Side-chain changes in a minibinder for Stage V sporulation protein S

The target, Stage V sporulation protein S from Clostridia, possibly one domain of it: MEVLKVSSKTDVRRLGRALYHALKENGGEAVLQAMGAGAISQAVKGVAVARGLAAPEGADLKVVPGLTRVTVDGAERKAMQLRVFWR

The starting binder, 78 residues long: SVDFDDDEFDEVVERLSPDQVEPALQAFVNAFLEAFDDDDDDDDGGGDDDDDDTTISSIVRRLMRRFFQELLELLRNS

A model of the two together, with the target as the first chain:
């Protein structure tokens, strides 16, 4: 499983293409990980781009969001994960 | 930019449990994907919202604001 880390500065079109390719290369599953509102915004936009790339192939994407804990400078922080499935 | 910064958002999320945050996050994702699918029916001329309400960015901004307000409501009620 591939985890793509997203930031508020992530290029949405590149993210969408990376997600699309990760889904095709990893058995139809990939995860976007985002910390903070800006990163989450870029992540959902990236899903929309990837969904547009998948639609001509007759596919759709399912998104299952969740939370995970990550360690930043010795402290645990919550990061949001968007688990994306190729249908 | 948005009405809140990432530090305010993160602080609210840190105070809430995953059981409180995950349903709100799911609602945000669902609403965004549904709005994106319905975007070709955009005839209401709602161009008088914010300065960057052109496309996907304006949809995400409005939905993110609503998501954050829901988190604040959850925190206030807990």
């Amino acid at each position: 499983m591939e985890v793509l880390k997203v930031s508020s500065k992530t290029d949405v079109r590149r993210l969408g293409r990376a997600l699309y390719h990760a889904l095709k290369e990893n058995g139809g599953e990939a995860v976007l990980q985002a910390m903070g509102a800006g990163a989450i915004s870029q992540a959902v936009k990236g899903v929309a781009v990837a969904r547009g790339l998948a639609a001509p192939e007759g596919a759709d994407l399912k998104v299952v969001p969740g939370l995970t804990r990550v360690t930043v400078d010795g402290a645990e922080r919550k990061a949001m994960q968007l688990r994306v499935f190729w249908r | 930019s948005v009405d809140f910064d990432d530090d305010e958002f993160d602080e609210v999320v840190e105070r809430l449990s995953p059981d409180q945050v995950e349903p709100a996050l799911q609602a945000f994702v669902n609403a965004f994907l549904e709005a994106f699918d319905d975007d070709d029916d955009d005839d209401d001329g709602g161009g008088d919202d914010d300065d960057d309400d052109t496309t996907i960015s304006s949809i995400v901004r409005r939905l993110m604001r609503r998501f954050f307000q829901e988190l604040l409501e959850l925190l206030r009620n807990s």

The site spans a helical face of the target (A37, I40, V44, K45, A48, R51) and neighbouring strands (V63, P65, L67, R77, K78, M80, L82). The binder's helix 1 lies by target A37 and K78, its helix 2 runs across the strands toward R51, and its helix 4 rests on the helical face. Every structure and outcome here is a computed prediction, not a measurement.

Each candidate is made from, and compared with, the working design, meaning the best so far. Changes are always in the binder.

1. With Q to N at position 26 and I to M at position 56, predicted affinity is about level. The shorter amide still lies against target P65, and the flexible methionine meets target K45 as the isoleucine did. The starting binder remains the working design.

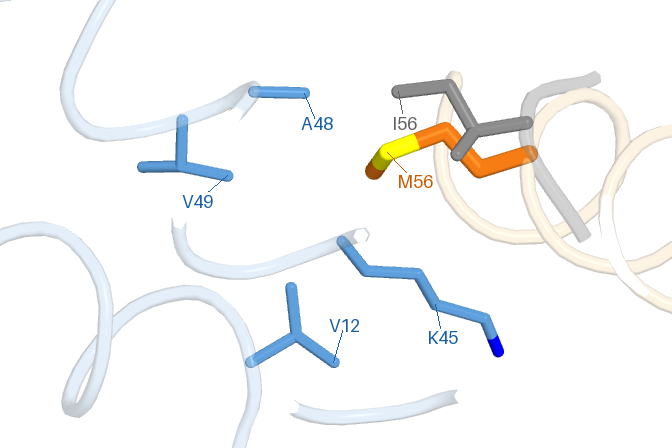
I to M at position 56 near target K45 and A48, with the old side chain gray, the new one orange and target residues blue. Throughout, dashed lines are the polar contacts of just the one model drawn; a bond that most other predictions lack is treated as absent in the text.

2. Changing L to P at position 16, E to D at 22 and Q to E at 26 brings a large predicted loss. Originally, the L16 backbone hydrogen-bonds to target K78, E22 bonds to the target's L67 backbone, and Q26 touches target P65. The candidate has no reliable placement. Proline may distort the loop and aspartate may fall short, but neither is tested alone.

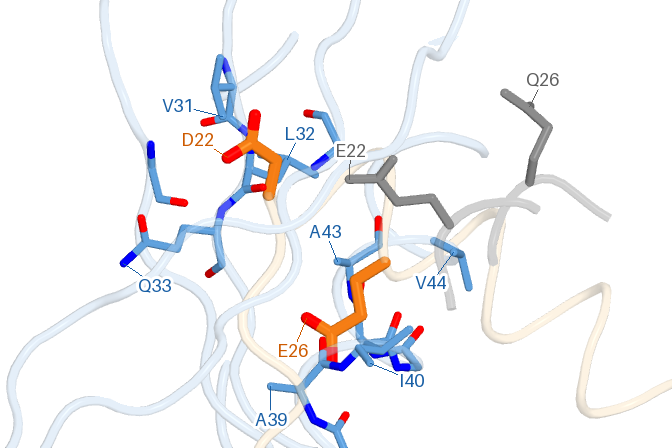
E to D at 22 and Q to E at 26, overlaid on the earlier pose, with target residues including I40, V44 and L82.

3. Predicted affinity falls sharply with E to S at position 14, F to A at 28 and V to E at 29. In the working design, E14 bonds to target K78, F28 covers target I40 and V44, and V29 meets target V63 and P65. No trustworthy complex emerges, plausibly because alanine leaves a cavity and glutamate puts charge on a nonpolar surface.

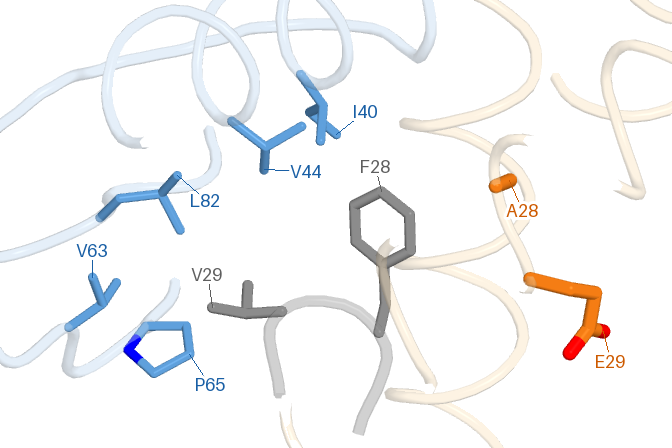
V to E at 29 and F to A at 28, overlaid on the earlier pose, with target I40, V44, V63 and P65.

4. The modelled interface deteriorates badly with V to D at position 13, D to S at 37 and M to I at 64. The old residues supply packing on target K78 and M80, a salt bridge to target R51, and packing on target A37 and I40, respectively. The new pose is uncertain. Burying aspartate could be costly, and serine cannot form a salt bridge.

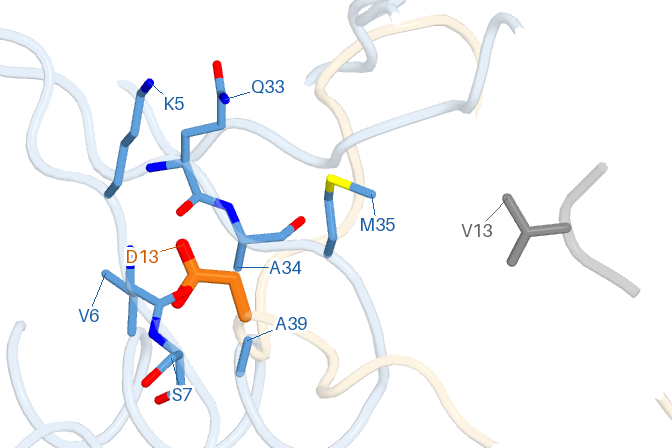
V to D at 13, overlaid on the earlier pose, with target residues including Q33, A34 and M35.

5. Together, E to K at position 22, V to F at 60 and F to Y at 67 are predicted to impair binding greatly. Binder V60 sits against target S41, V44 and K45, where a ring may not fit, while the tyrosine hydroxyl adds polarity near target M80. Without a dependable pose, the cause stays open.

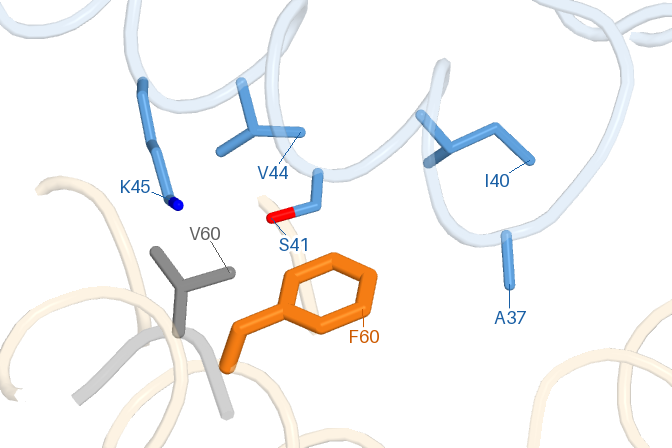
V to F at 60 beside target S41, V44 and K45.

6. F to Y at position 4, L to I at 16 and V to E at 21 produce a steep decrease in predicted affinity. The original residues touch target A37, K78 and L67, respectively, and the candidate finds no convincing position. A carboxylate against the hydrocarbon of L67 is one suspect.

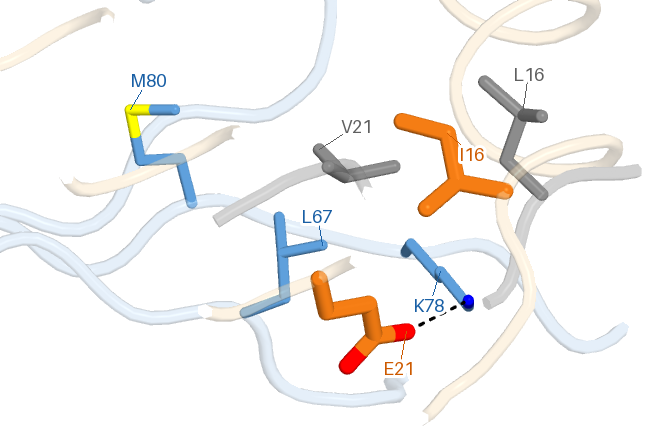
V to E at 21 and L to I at 16 near target L67, K78 and M80.

7. With V to F at position 21 and E to W at 22, predicted affinity again falls far. Both old residues meet target L67. Two large neighbouring rings might crowd this strand, though the model is too uncertain to show it.

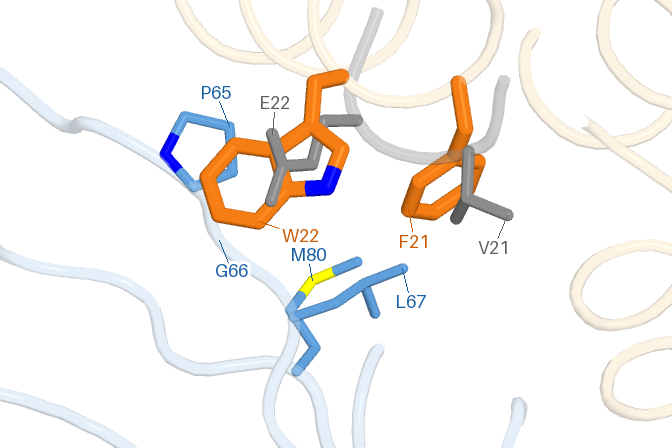
E to W at 22 and V to F at 21 beside target P65, G66, L67 and M80.

8. V to L at position 21 with E to K at 22 leaves the modelled interface about as good. Leucine keeps target L67 and reaches K78. Lysine rests on L67 without the old hydrogen bond, and binder F9 and V13 lose target M80. Lysine at 22 is thus tolerable here, suggesting that it does not alone explain candidate 5.

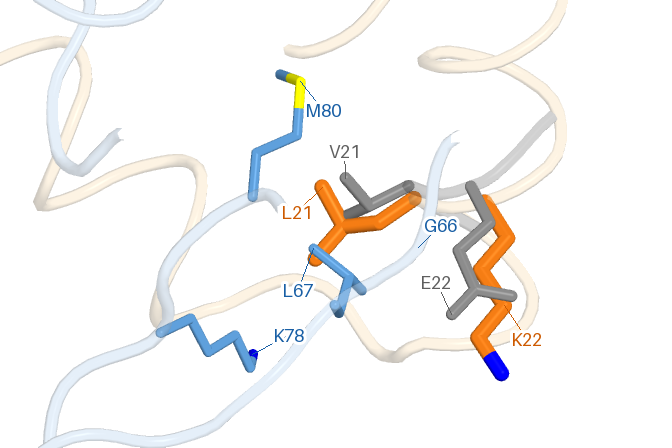
V to L at 21 and E to K at 22 near target G66, L67 and K78.

9. Predicted affinity holds steady with L to M at position 33 and V to L at 60. Methionine keeps the backbone bond to target R51 and adds packing on V47, A48 and R51, while leucine retains valine's partners. Binder F9 loses target I40 and binder F32 loses target A48, perhaps cancelling the benefit.

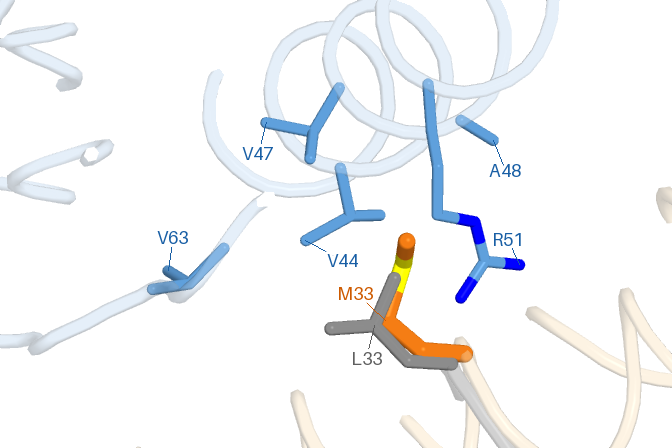
L to M at 33 among target V47, A48, R51 and V63.

10. A large predicted loss follows V to H at position 13, S to Q at 17 and E to Y at 22. Binder S17 only grazes target K78, whereas V13 nestles against K78 and M80. The complex cannot be placed with confidence. Both polar replacements for V13 accompany large losses, hinting that this spot prefers a compact nonpolar residue.

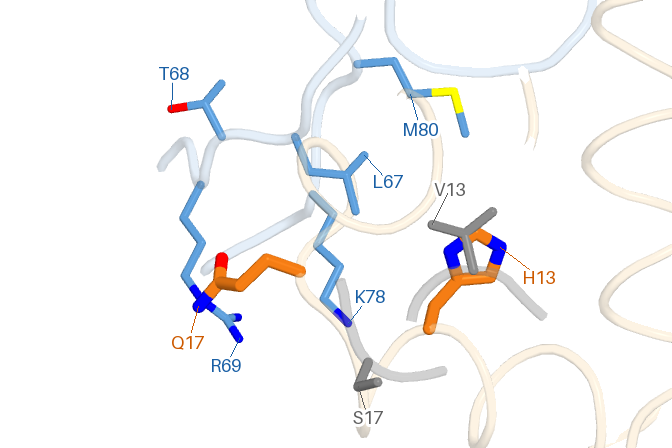
V to H at 13 and S to Q at 17, overlaid on the earlier pose, near target L67, K78 and M80.

11. F to Y at position 32 and L to H at 33 make little difference to predicted affinity. Tyrosine keeps target V44 and hydrogen-bonds to the backbone of V44 and A48. Histidine trades the bond to target R51 for one to the V63 backbone. Such bonds may merely repay the cost of taking polar groups out of water. The starting binder is still the working design.

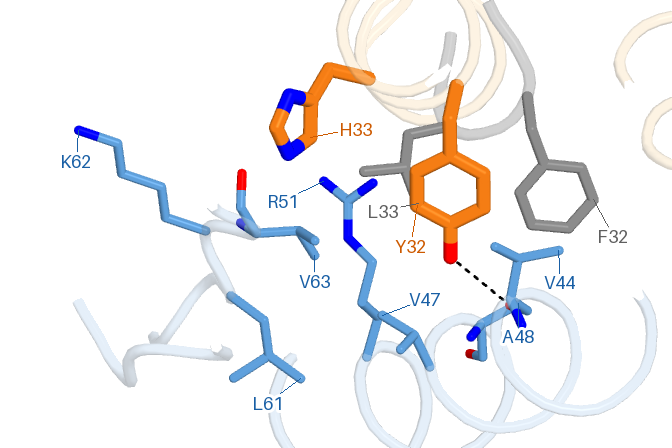
F to Y at 32 and L to H at 33 near target V44, A48, R51 and V63.

12. With L to F at position 25, D to E at 49 and I to L at 56, predicted affinity rises. The ring keeps leucine's contacts with target P65 and M80 and extends to G66 and L82. Position 56 shifts from target K45 to A48, and position 49 stays clear of the target. Binder E14 gains a salt bridge to target K78, while binder E22 loses its hydrogen bond. Fuller coverage of the nonpolar strands is a likely reason, though no change is isolated. All three are carried into the new working design.

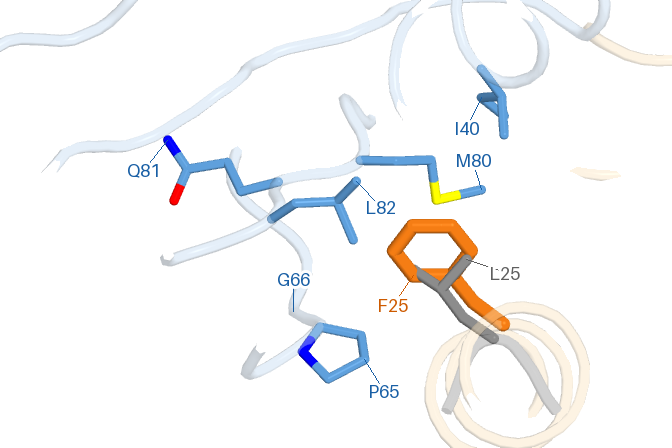
L to F at 25 among target P65, G66, M80 and L82.

13. P to D at position 18 and L to F at 33 give no clear predicted gain or loss. Where proline touched target K78, aspartate forms salt bridges with R69 and K78, but binder E14 loses its own bridge to K78. Phenylalanine adds target V47 to leucine's R51 and V63. Neither change is kept.

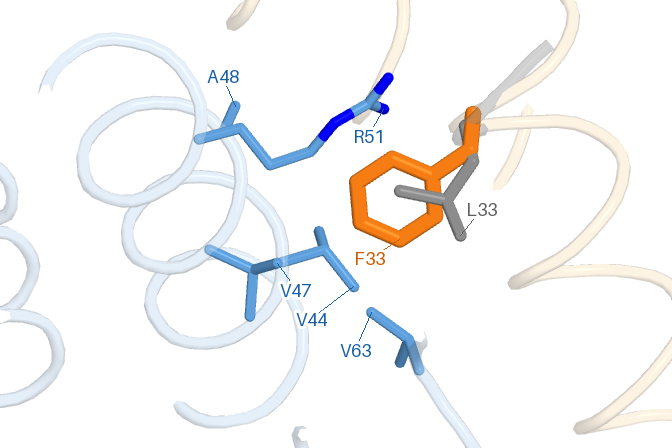
L to F at 33 beside target V47, R51 and V63.

14. The modelled interface is essentially no better or worse with D to N at position 10 and P to D at 18. Asparagine gives up the salt bridge to target R77, and D18 again pairs with target R69 and K78 as binder E14 loses its bridge. Exposed charge pairs may be largely interchangeable here.

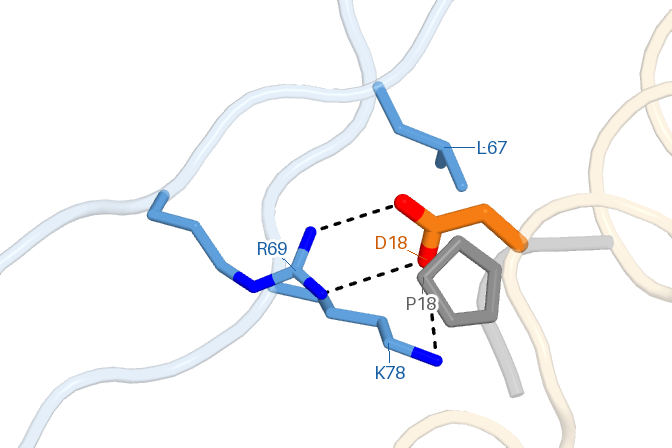
P to D at 18 near target L67, R69 and K78.

15. E to F at position 22 and F to V at 36 are predicted to improve binding. Glutamate touched only target L67, whereas phenylalanine spreads over P65, G66 and L67. Valine nearly lets go of target A48. The new ring plausibly drives the gain, but it is not tested alone, and tryptophan and tyrosine here accompanied large losses amid other changes. This pair joins the working design.

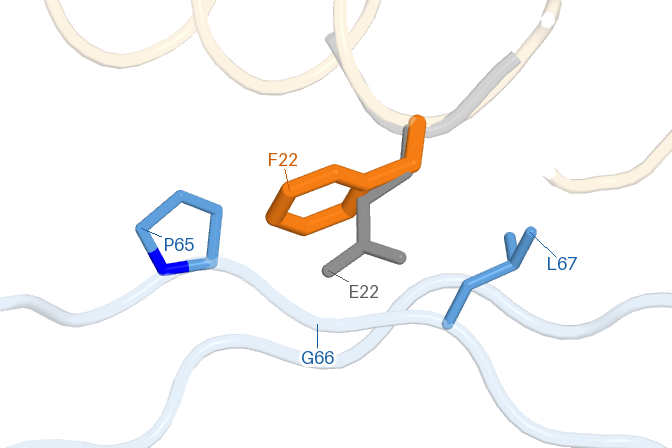
E to F at 22 against target P65, G66 and L67.

16. Predicted affinity scarcely moves with P to D at position 18, Q to E at 26 and D to F at 52. D18 repeats its exchange of salt bridges, E26 stays on target P65, and F52 newly reaches target A48. Binder E49 and D53 also engage target R13. The contacts do not explain why these additions yield so little, and nothing is kept.

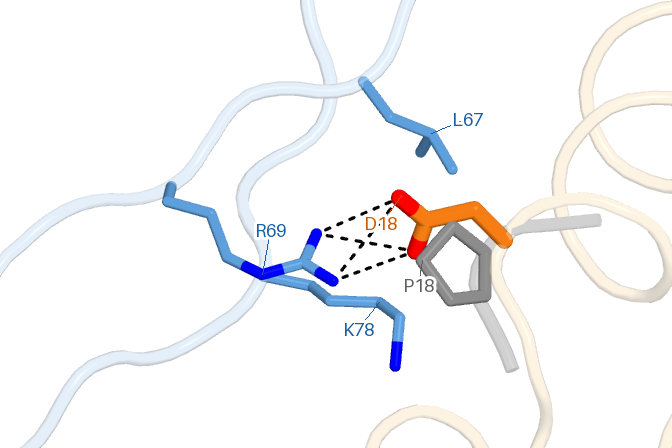
P to D at 18 beside target L67, R69 and K78.

17. Changing L to F at position 33 and Q to N at 69 leaves predicted affinity much the same. The ring again adds target V47 to R51 and V63, and position 69 has no lasting target contact either way. The working design stands.

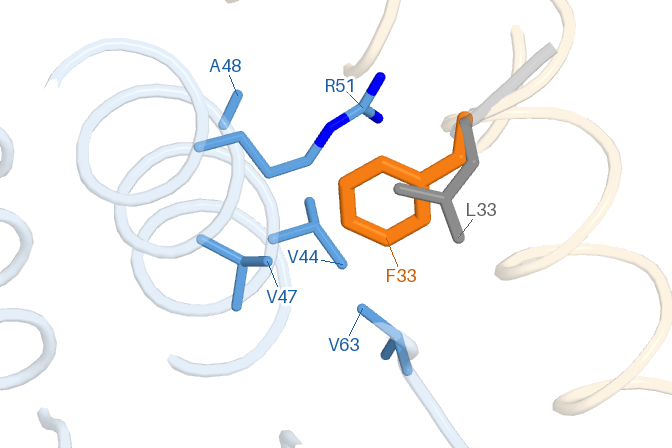
L to F at 33 near target V47, A48, R51 and V63.

The best design overall is candidate 15, which carries F22, F25, V36, E49 and L56. Its modelled interface is confidently placed and far better than that of the starting binder.

Its sequence is: SVDFDDDEFDEVVERLSPDQVFPAFQAFVNAFLEAVDDDDDDDDGGGDEDDDDTTLSSIVRRLMRRFFQELLELLRNS

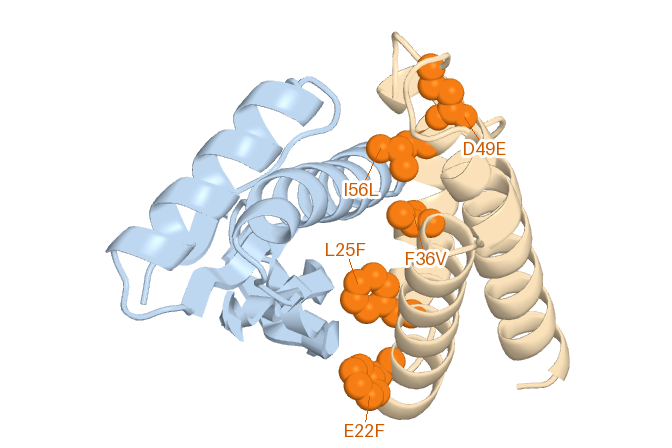
The final complex, with the target pale blue, the binder pale orange and side chains that differ from the start as orange spheres.

The predictions favor broad nonpolar coverage of the target's strands. Phenylalanines at binder positions 22 and 25 lie over target P65, G66, L67, M80 and L82, supported by valines at 13, 21 and 29. Binder F9, F28, F32, V60 and M64 cover the helical face. Around them, binder D6 and L16 make hydrogen bonds involving backbone, and D10, E14, D37 and D53 pair with target R77, K78, R51 and K45.

Position 33 accepts varied side chains, 21 and 60 accept leucine, and extra salt bridges from 18 bring no net predicted gain. The predictions disfavor polar or charged residues at 13, 21 and 29, rings at 21 and 60, alanine at 28 and replacing L16. Each of these warnings comes from changes made in combination, so they identify suspects rather than proven causes.